This site on a PepSY domain-containing protein from Alphaproteobacteria poses a mixed chemical problem. Nonpolar side chains on its helices and strands lie beside proline-containing loops and many charged groups, mostly acidic. A binder must cover the nonpolar surface while leaving nearby charges with water or a suitable partner.

Target sequence: MSTAVFGLFSSFGGLVANAQTSDVEDVKNLLAAQVRDQGHTCDEPQSATKEENLSKPDEEVWDLECEDATYRVKLVPDMAAEIEKIE

Starting nanobody: QVQLVETGGGSVQAGDSLTLSCAASERISSLFYLGWYRQVPGKEREPVAALWGLDGSLNYADSVEGRFTISRDNAKNTMYLRMSSLKPEDTAVYYCAARRSLSSGDPYLYWGQGTQVTVSS

Backbone model:
């Protein structure tokens, strides 16, 4: 029902986008939404940077820069993200 | 709720290759995390390889990097672990695992039943 018009006509590669989308803008916005959901402010997300040296199969680490602060977001598979305000 | 079924385990000789499959009950392309773990009796289950849905990145444990490759086929709704240059130390029960979303409201990691891989010297 929900995909009546837009999804069908404008989704030229909707399934493809679903499969391989890893846009930096998408990551920034997703991390900001999660940081806010877990009780932090993050007024205006500005950038998201992956800390490759800290990442491993069961931990992926991102630094999210917001206007109010920078947040280190540690993603783990079986727990809520660990969020640390680092500046 | 996410059902995962591993297949492809078996007994092989050192130096051989083996590919494990993990079929999922939900669209594998929409899962936040897909991982392979292994467990030797008497030891803790350890992560081997992972595919993170946030950015599509692949991460490997040091002990398998260069030898193992995680991948997925969205059309078949299946994740794979291609294991090459196998060593006796790779002998373990291999599990696939998945997490549905980043949301703190669904932080559960779902597991398959496991498949045995045995590598003889």
């Amino acid at each position: 029902m929900s995909t009546a018009v837009f999804g069908l006509f404008s989704s030229f590669g909707g399934l493809v986008a679903n499969a391989q989308t890893s846009d930096v803008e998408d990551v920034k916005n997703l991390l900001a939404a999660q940081v806010r959901d877990q009780g932090h402010t993050c007024d205006e997300p500005q950038s998201a940077t992956k800390e490759e040296n800290l990442s491993k199969p069961d931990e992926e680490v991102w630094d999210l820069e917001c206007e109010d602060a920078t947040y280190r977001v540690k993603l783990v598979p079986d727990m809520a993200a660990e969020i640390e305000k680092i500046e | 709720q996410v059902q995962l079924v591993e297949t492809g385990g078996g007994s092989v000789q050192a130096g051989d290759s083996l590919t494990l499959s993990c079929a999922a009950s939900e669209r594998i392309s929409s899962l936040f995390y897909l991982g392979w773990y292994r467990q030797v009796p008497g030891k803790e289950r350890e992560p081997v390889a992972a595919l993170w849905g946030l950015d599509g990145s692949l991460n490997y444990a040091d002990s398998v990097e260069g030898r193992f490759t995680i991948s997925r086929d969205n059309a078949k709704n299946t994740m794979y672990l291609r294991m090459s240059s196998l060593k006796p130390e790779d002998t373990a029960v291999y599990y696939c695992a998945a997490r549905r979303s980043l949301s703190s409201g669904d932080p559960y990691l779902y597991w398959g039943q496991g498949t045995q891989v045995t590598v003889s010297s």

All structures are computed, and each effect reflects a model's scoring of the interface rather than a measurement. Numbering runs sequentially along each chain, without an antibody scheme. Replacements are always in the binder, and each step is compared with the parent, the best design up to that point.

## Step 1: S57W/N59I

With S57W/N59I in CDR2, the predicted effect is strongly negative, and the starting design remains the parent. There, binder S57 hydrogen-bonds to target K50 and E60, while binder N59 rests on target K56 and P57. The variant has no reliable pose. Bulky, largely nonpolar groups may suit this charged patch poorly.

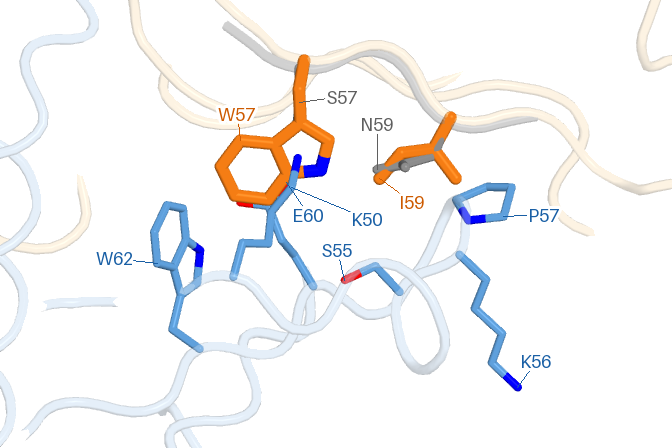
S57W/N59I overlaid on the parent's pose, with old side chains gray, new ones orange and target residues, including K50, P57 and E60, blue. Throughout, dashed lines are the polar contacts of just the one model drawn; the description keeps to bonds found in a majority of the models.

## Step 2: W52V

W52V is far inferior by the score and is dropped. Binder W52 in CDR2 hydrogen-bonds to the target's P57 backbone and covers target D58 to E60 and L75 to P77. Valine lacks both the broad ring and its hydrogen-bond donor, which may explain why no convincing complex emerges.

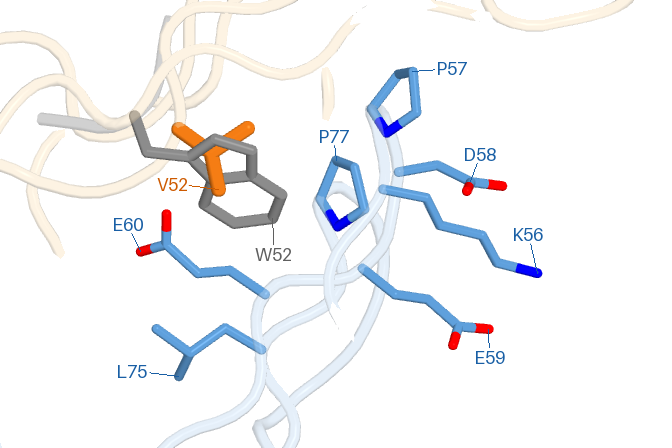
W52V overlaid on the parent's pose, with target P57, E60, L75 and P77.

## Step 3: L102I

The L102I variant is expected to be a stronger binder and becomes the parent. At this CDR3 position, leucine touches target Q34, whereas isoleucine also reaches target L75. Branching closer to the backbone apparently fits this nonpolar surface better.

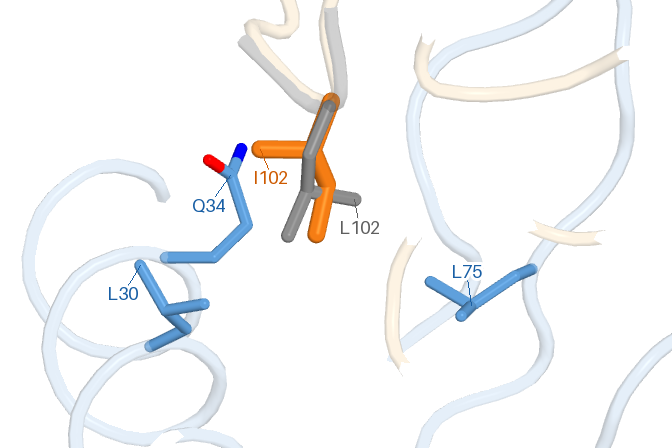
L102I with target L30, Q34 and L75.

## Step 4: W52Y/L109R

W52Y/L109R has a large negative predicted effect and is discarded. The model cannot place the variant with confidence. Tyrosine may be too small to reproduce the contacts of binder W52, and arginine puts a charge where CDR3's L109 lies against target P77 and D78. Either could be responsible.

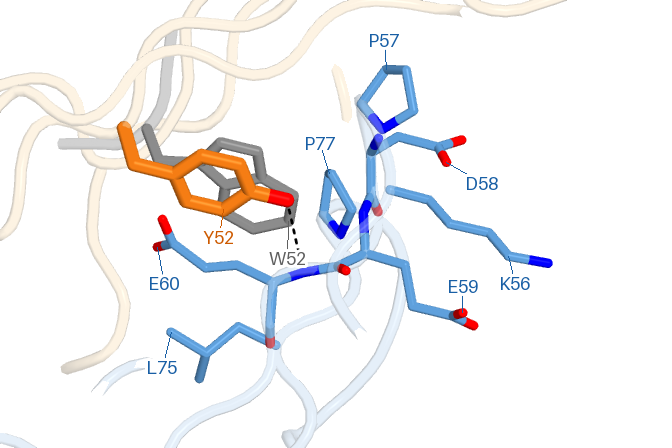
W52Y with target P57, E60, L75 and P77.

## Step 5: D55Q

D55Q is expected to give a much weaker binder, so the parent stands. Binder D55 in CDR2 forms a salt bridge with target K50 and contacts target W62, but sits near the like charge of target E60. Neutral glutamine yields no dependable pose, suggesting that the salt bridge outweighs the repulsion.

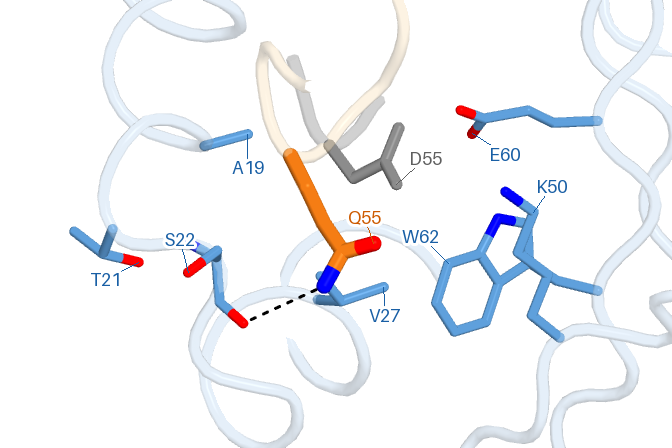
D55Q with target K50, E60 and W62.

## Step 6: L58I/I102L

L58I/I102L is inferior by the score and is not kept. Binder position 58 in CDR2 makes no stable target contact with either residue. Leucine at binder 102 keeps target Q34 but loses L75, the likely cause given step 3.

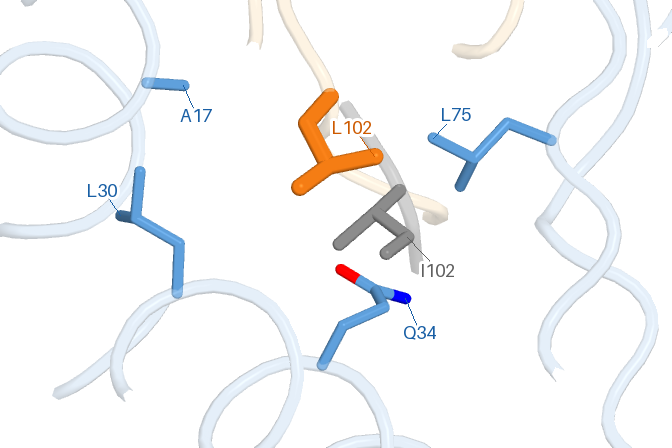
I102L with target L30, Q34 and L75.

## Step 7: S30Y/Y33R

For S30Y/Y33R in CDR1, the predicted effect is strongly negative, and both are dropped. Binder S30 has no persistent contact, while binder Y33 hydrogen-bonds to the target's P57 backbone and leans on target P77. The variant's placement is uncertain. Losing a ring against proline, or adding bulk at binder 30, could be the reason.

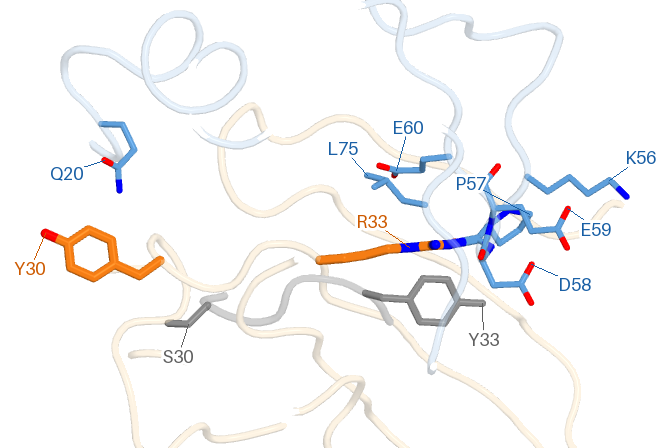
S30Y/Y33R with target Q20, P57, D58 and L75.

## Step 8: Y33N/L54G

Y33N/L54G is expected to be a weaker binder and is set aside. Binder L54 in CDR2 nestles among target V27, L30, L31 and W62; glycine instead makes a backbone hydrogen bond with target S22. Binder N33 bonds to target E60 in place of the tyrosine's contacts.

The pose shifts, with binder Y37 engaging target D58 and binder W52 trading target D58, E59 and L75 for K50. The new polar contacts apparently fail to repay the lost packing.

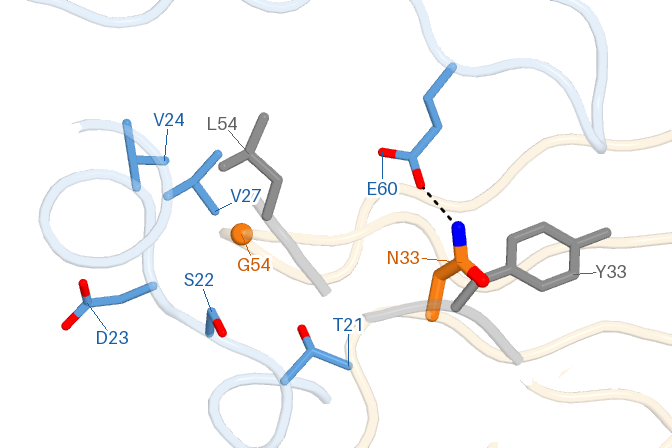
Y33N/L54G with the old binder overlaid on the new pose, near target S22, V27 and E60.

## Step 9: N59H/S103N

N59H/S103N is about level by the score, and the parent is retained. Histidine at binder 59 adds target S55 to the K56 and P57 contacts. In CDR3, serine at 103 grazes target Q34, and asparagine also brushes D37. These light additions seem to count for little.

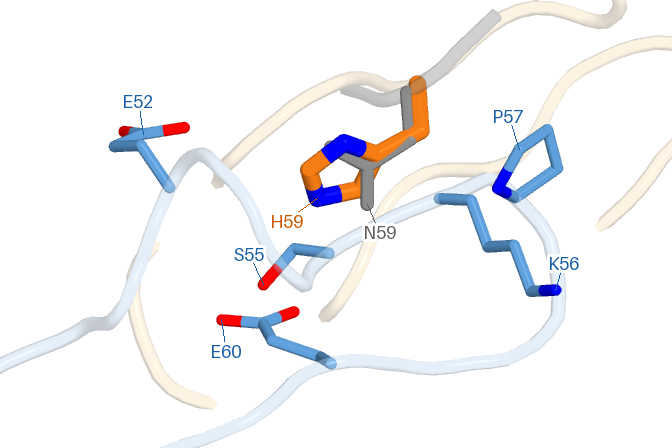
N59H with target S55, K56 and P57.

## Step 10: G53Y/R99K

G53Y/R99K is far inferior by the score and is rejected; no credible pose results. Binder R99 in CDR3 hydrogen-bonds to the backbone of target V76, P77 and M79, a network that lysine's single amino group probably cannot match. Binder G53 makes no lasting contact, but tyrosine there could distort CDR2.

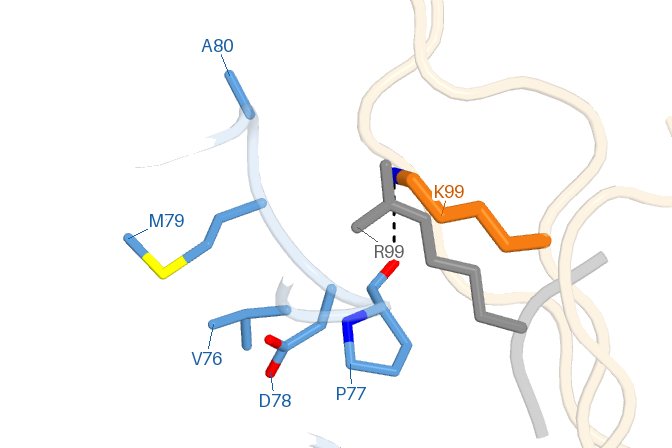
R99K with target V76, P77 and M79.

## Step 11: S29N/N59Y

The predicted effect of S29N/N59Y is positive, and the pair is carried forward. Binder Y59 keeps the asparagine's contacts with target K56 and P57, adds S55 and E60, and hydrogen-bonds to K50 and E60. Binder Y33 and S57 lose their hydrogen bonds to target P57 and E60, respectively.

A ring with a polar tip plausibly suits this patch. CDR1 position 29 has no regular contact before or after, though its contribution is not isolated.

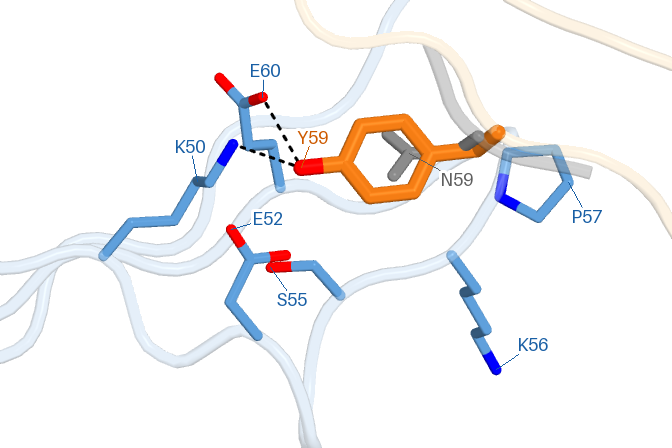
N59Y with target K50, S55, K56, P57 and E60.

## Step 12: G105R/Y108I

G105R/Y108I in CDR3 is superior by the score and becomes the parent. Binder G105 has no stable contact, whereas arginine forms a salt bridge with D37 on a target helix. Neither residue at binder 108 consistently touches the target, so the charge pair is the likelier source of the gain.

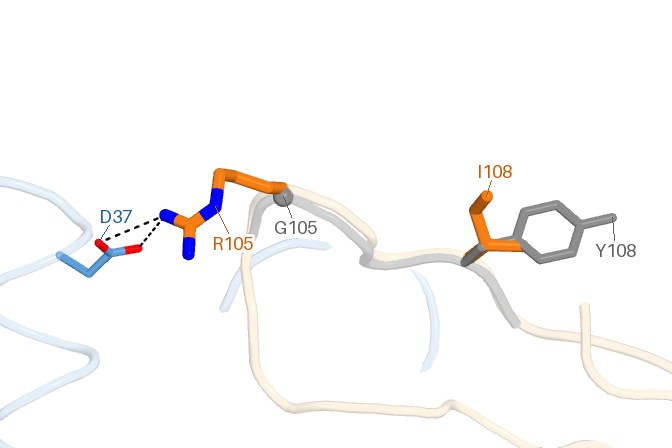
G105R/Y108I with target D37.

## Step 13: L54A/R105K

L54A/R105K is expected to bind more weakly and is not adopted. Lysine preserves the salt bridge with target D37. Alanine only skims target V27, L30, E60 and L75, losing L31 and W62. Although binder I102 gains target L30, the underfilled nonpolar patch probably explains the decline.

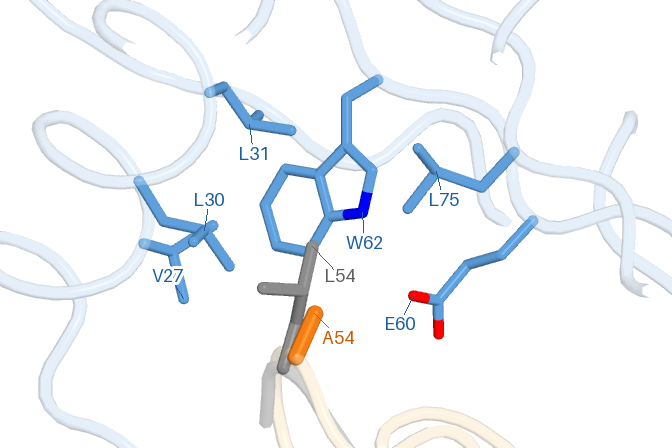
L54A with target V27, L30, L31 and W62.

## Step 14: F32M/L54E

F32M/L54E has a strongly negative predicted effect and is discarded. No trustworthy pose is found. Glutamate would bring a charge into the nonpolar patch that binder L54 occupies, near acidic target E60. Methionine also removes the CDR1 ring resting on target L75, so the cause may be shared.

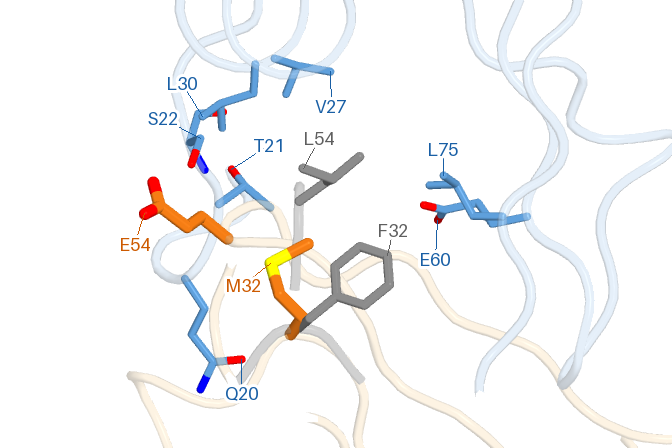
F32M/L54E overlaid on the parent's pose, with target V27, L30, E60 and L75.

## Step 15: L51P/L109I

L51P/L109I is expected to be a far weaker binder, leaving the parent unchanged. Binder L51 has no steady contact, but proline could deform the backbone next to binder W52. Isoleucine may also fit target P77 and D78 less well than leucine. Without a reliable pose, these explanations remain tentative.

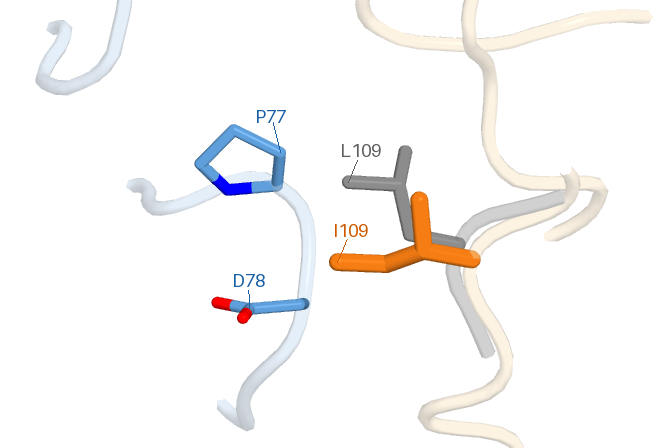
L109I overlaid on the parent's pose, with target P77 and D78.

## Step 16: Y59N/I102L

Y59N/I102L is inferior by the score, and neither reversion is kept. Binder N59 bonds to the target's K56 backbone but lacks the tyrosine's hydrogen bonds to K50 and E60, while binder L102 again loses target L75. Binder S57 regains target E60 and framework P47 meets target P57, apparently without compensating.

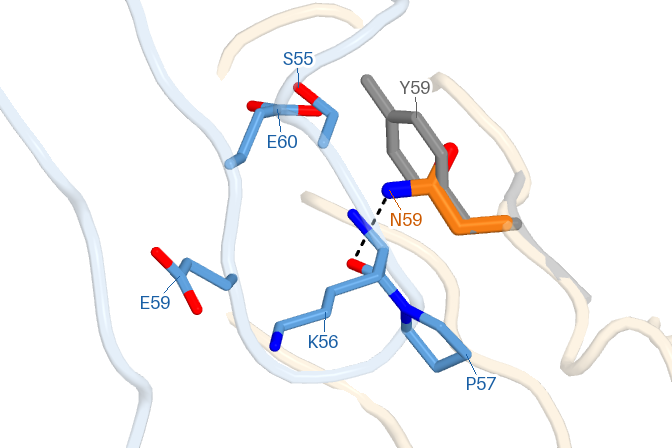
Y59N with the old binder overlaid on the new pose, near target S55, K56, P57 and E60.

## What the target favors

The best design comes from step 12 and carries S29N/N59Y/L102I/G105R/Y108I. It is far superior to the start by the score, with a confidently modelled interface.

Final sequence: QVQLVETGGGSVQAGDSLTLSCAASERINSLFYLGWYRQVPGKEREPVAALWGLDGSLYYADSVEGRFTISRDNAKNTMYLRMSSLKPEDTAVYYCAARRSISSRDPILYWGQGTQVTVSS

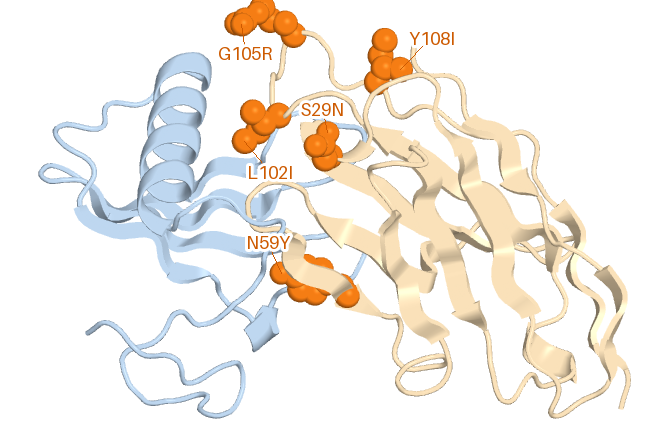
The final complex, with the target pale blue, the binder pale orange and side chains that differ from the start as orange spheres.

The predictions favor a nonpolar core: binder W52 spanning the target's P57 and P77 loops, L54 filling the patch around target V27 and W62, and I102 reaching target L75. Binder F32, Y33 and L109 add packing on target L75 and P77. Around this core they favor matched polar groups: binder D55 against target K50, Y59 bonding to target K50 and E60, R99 against the target's loop backbone, and a positive charge at binder 105 facing target D37.

Single replacements support the choices at binder 52, 55 and 102; the others are inferred from contacts and paired changes. The predictions argue against shrinking binder 52 or 54, neutralizing 55, charging 54, or placing proline beside W52.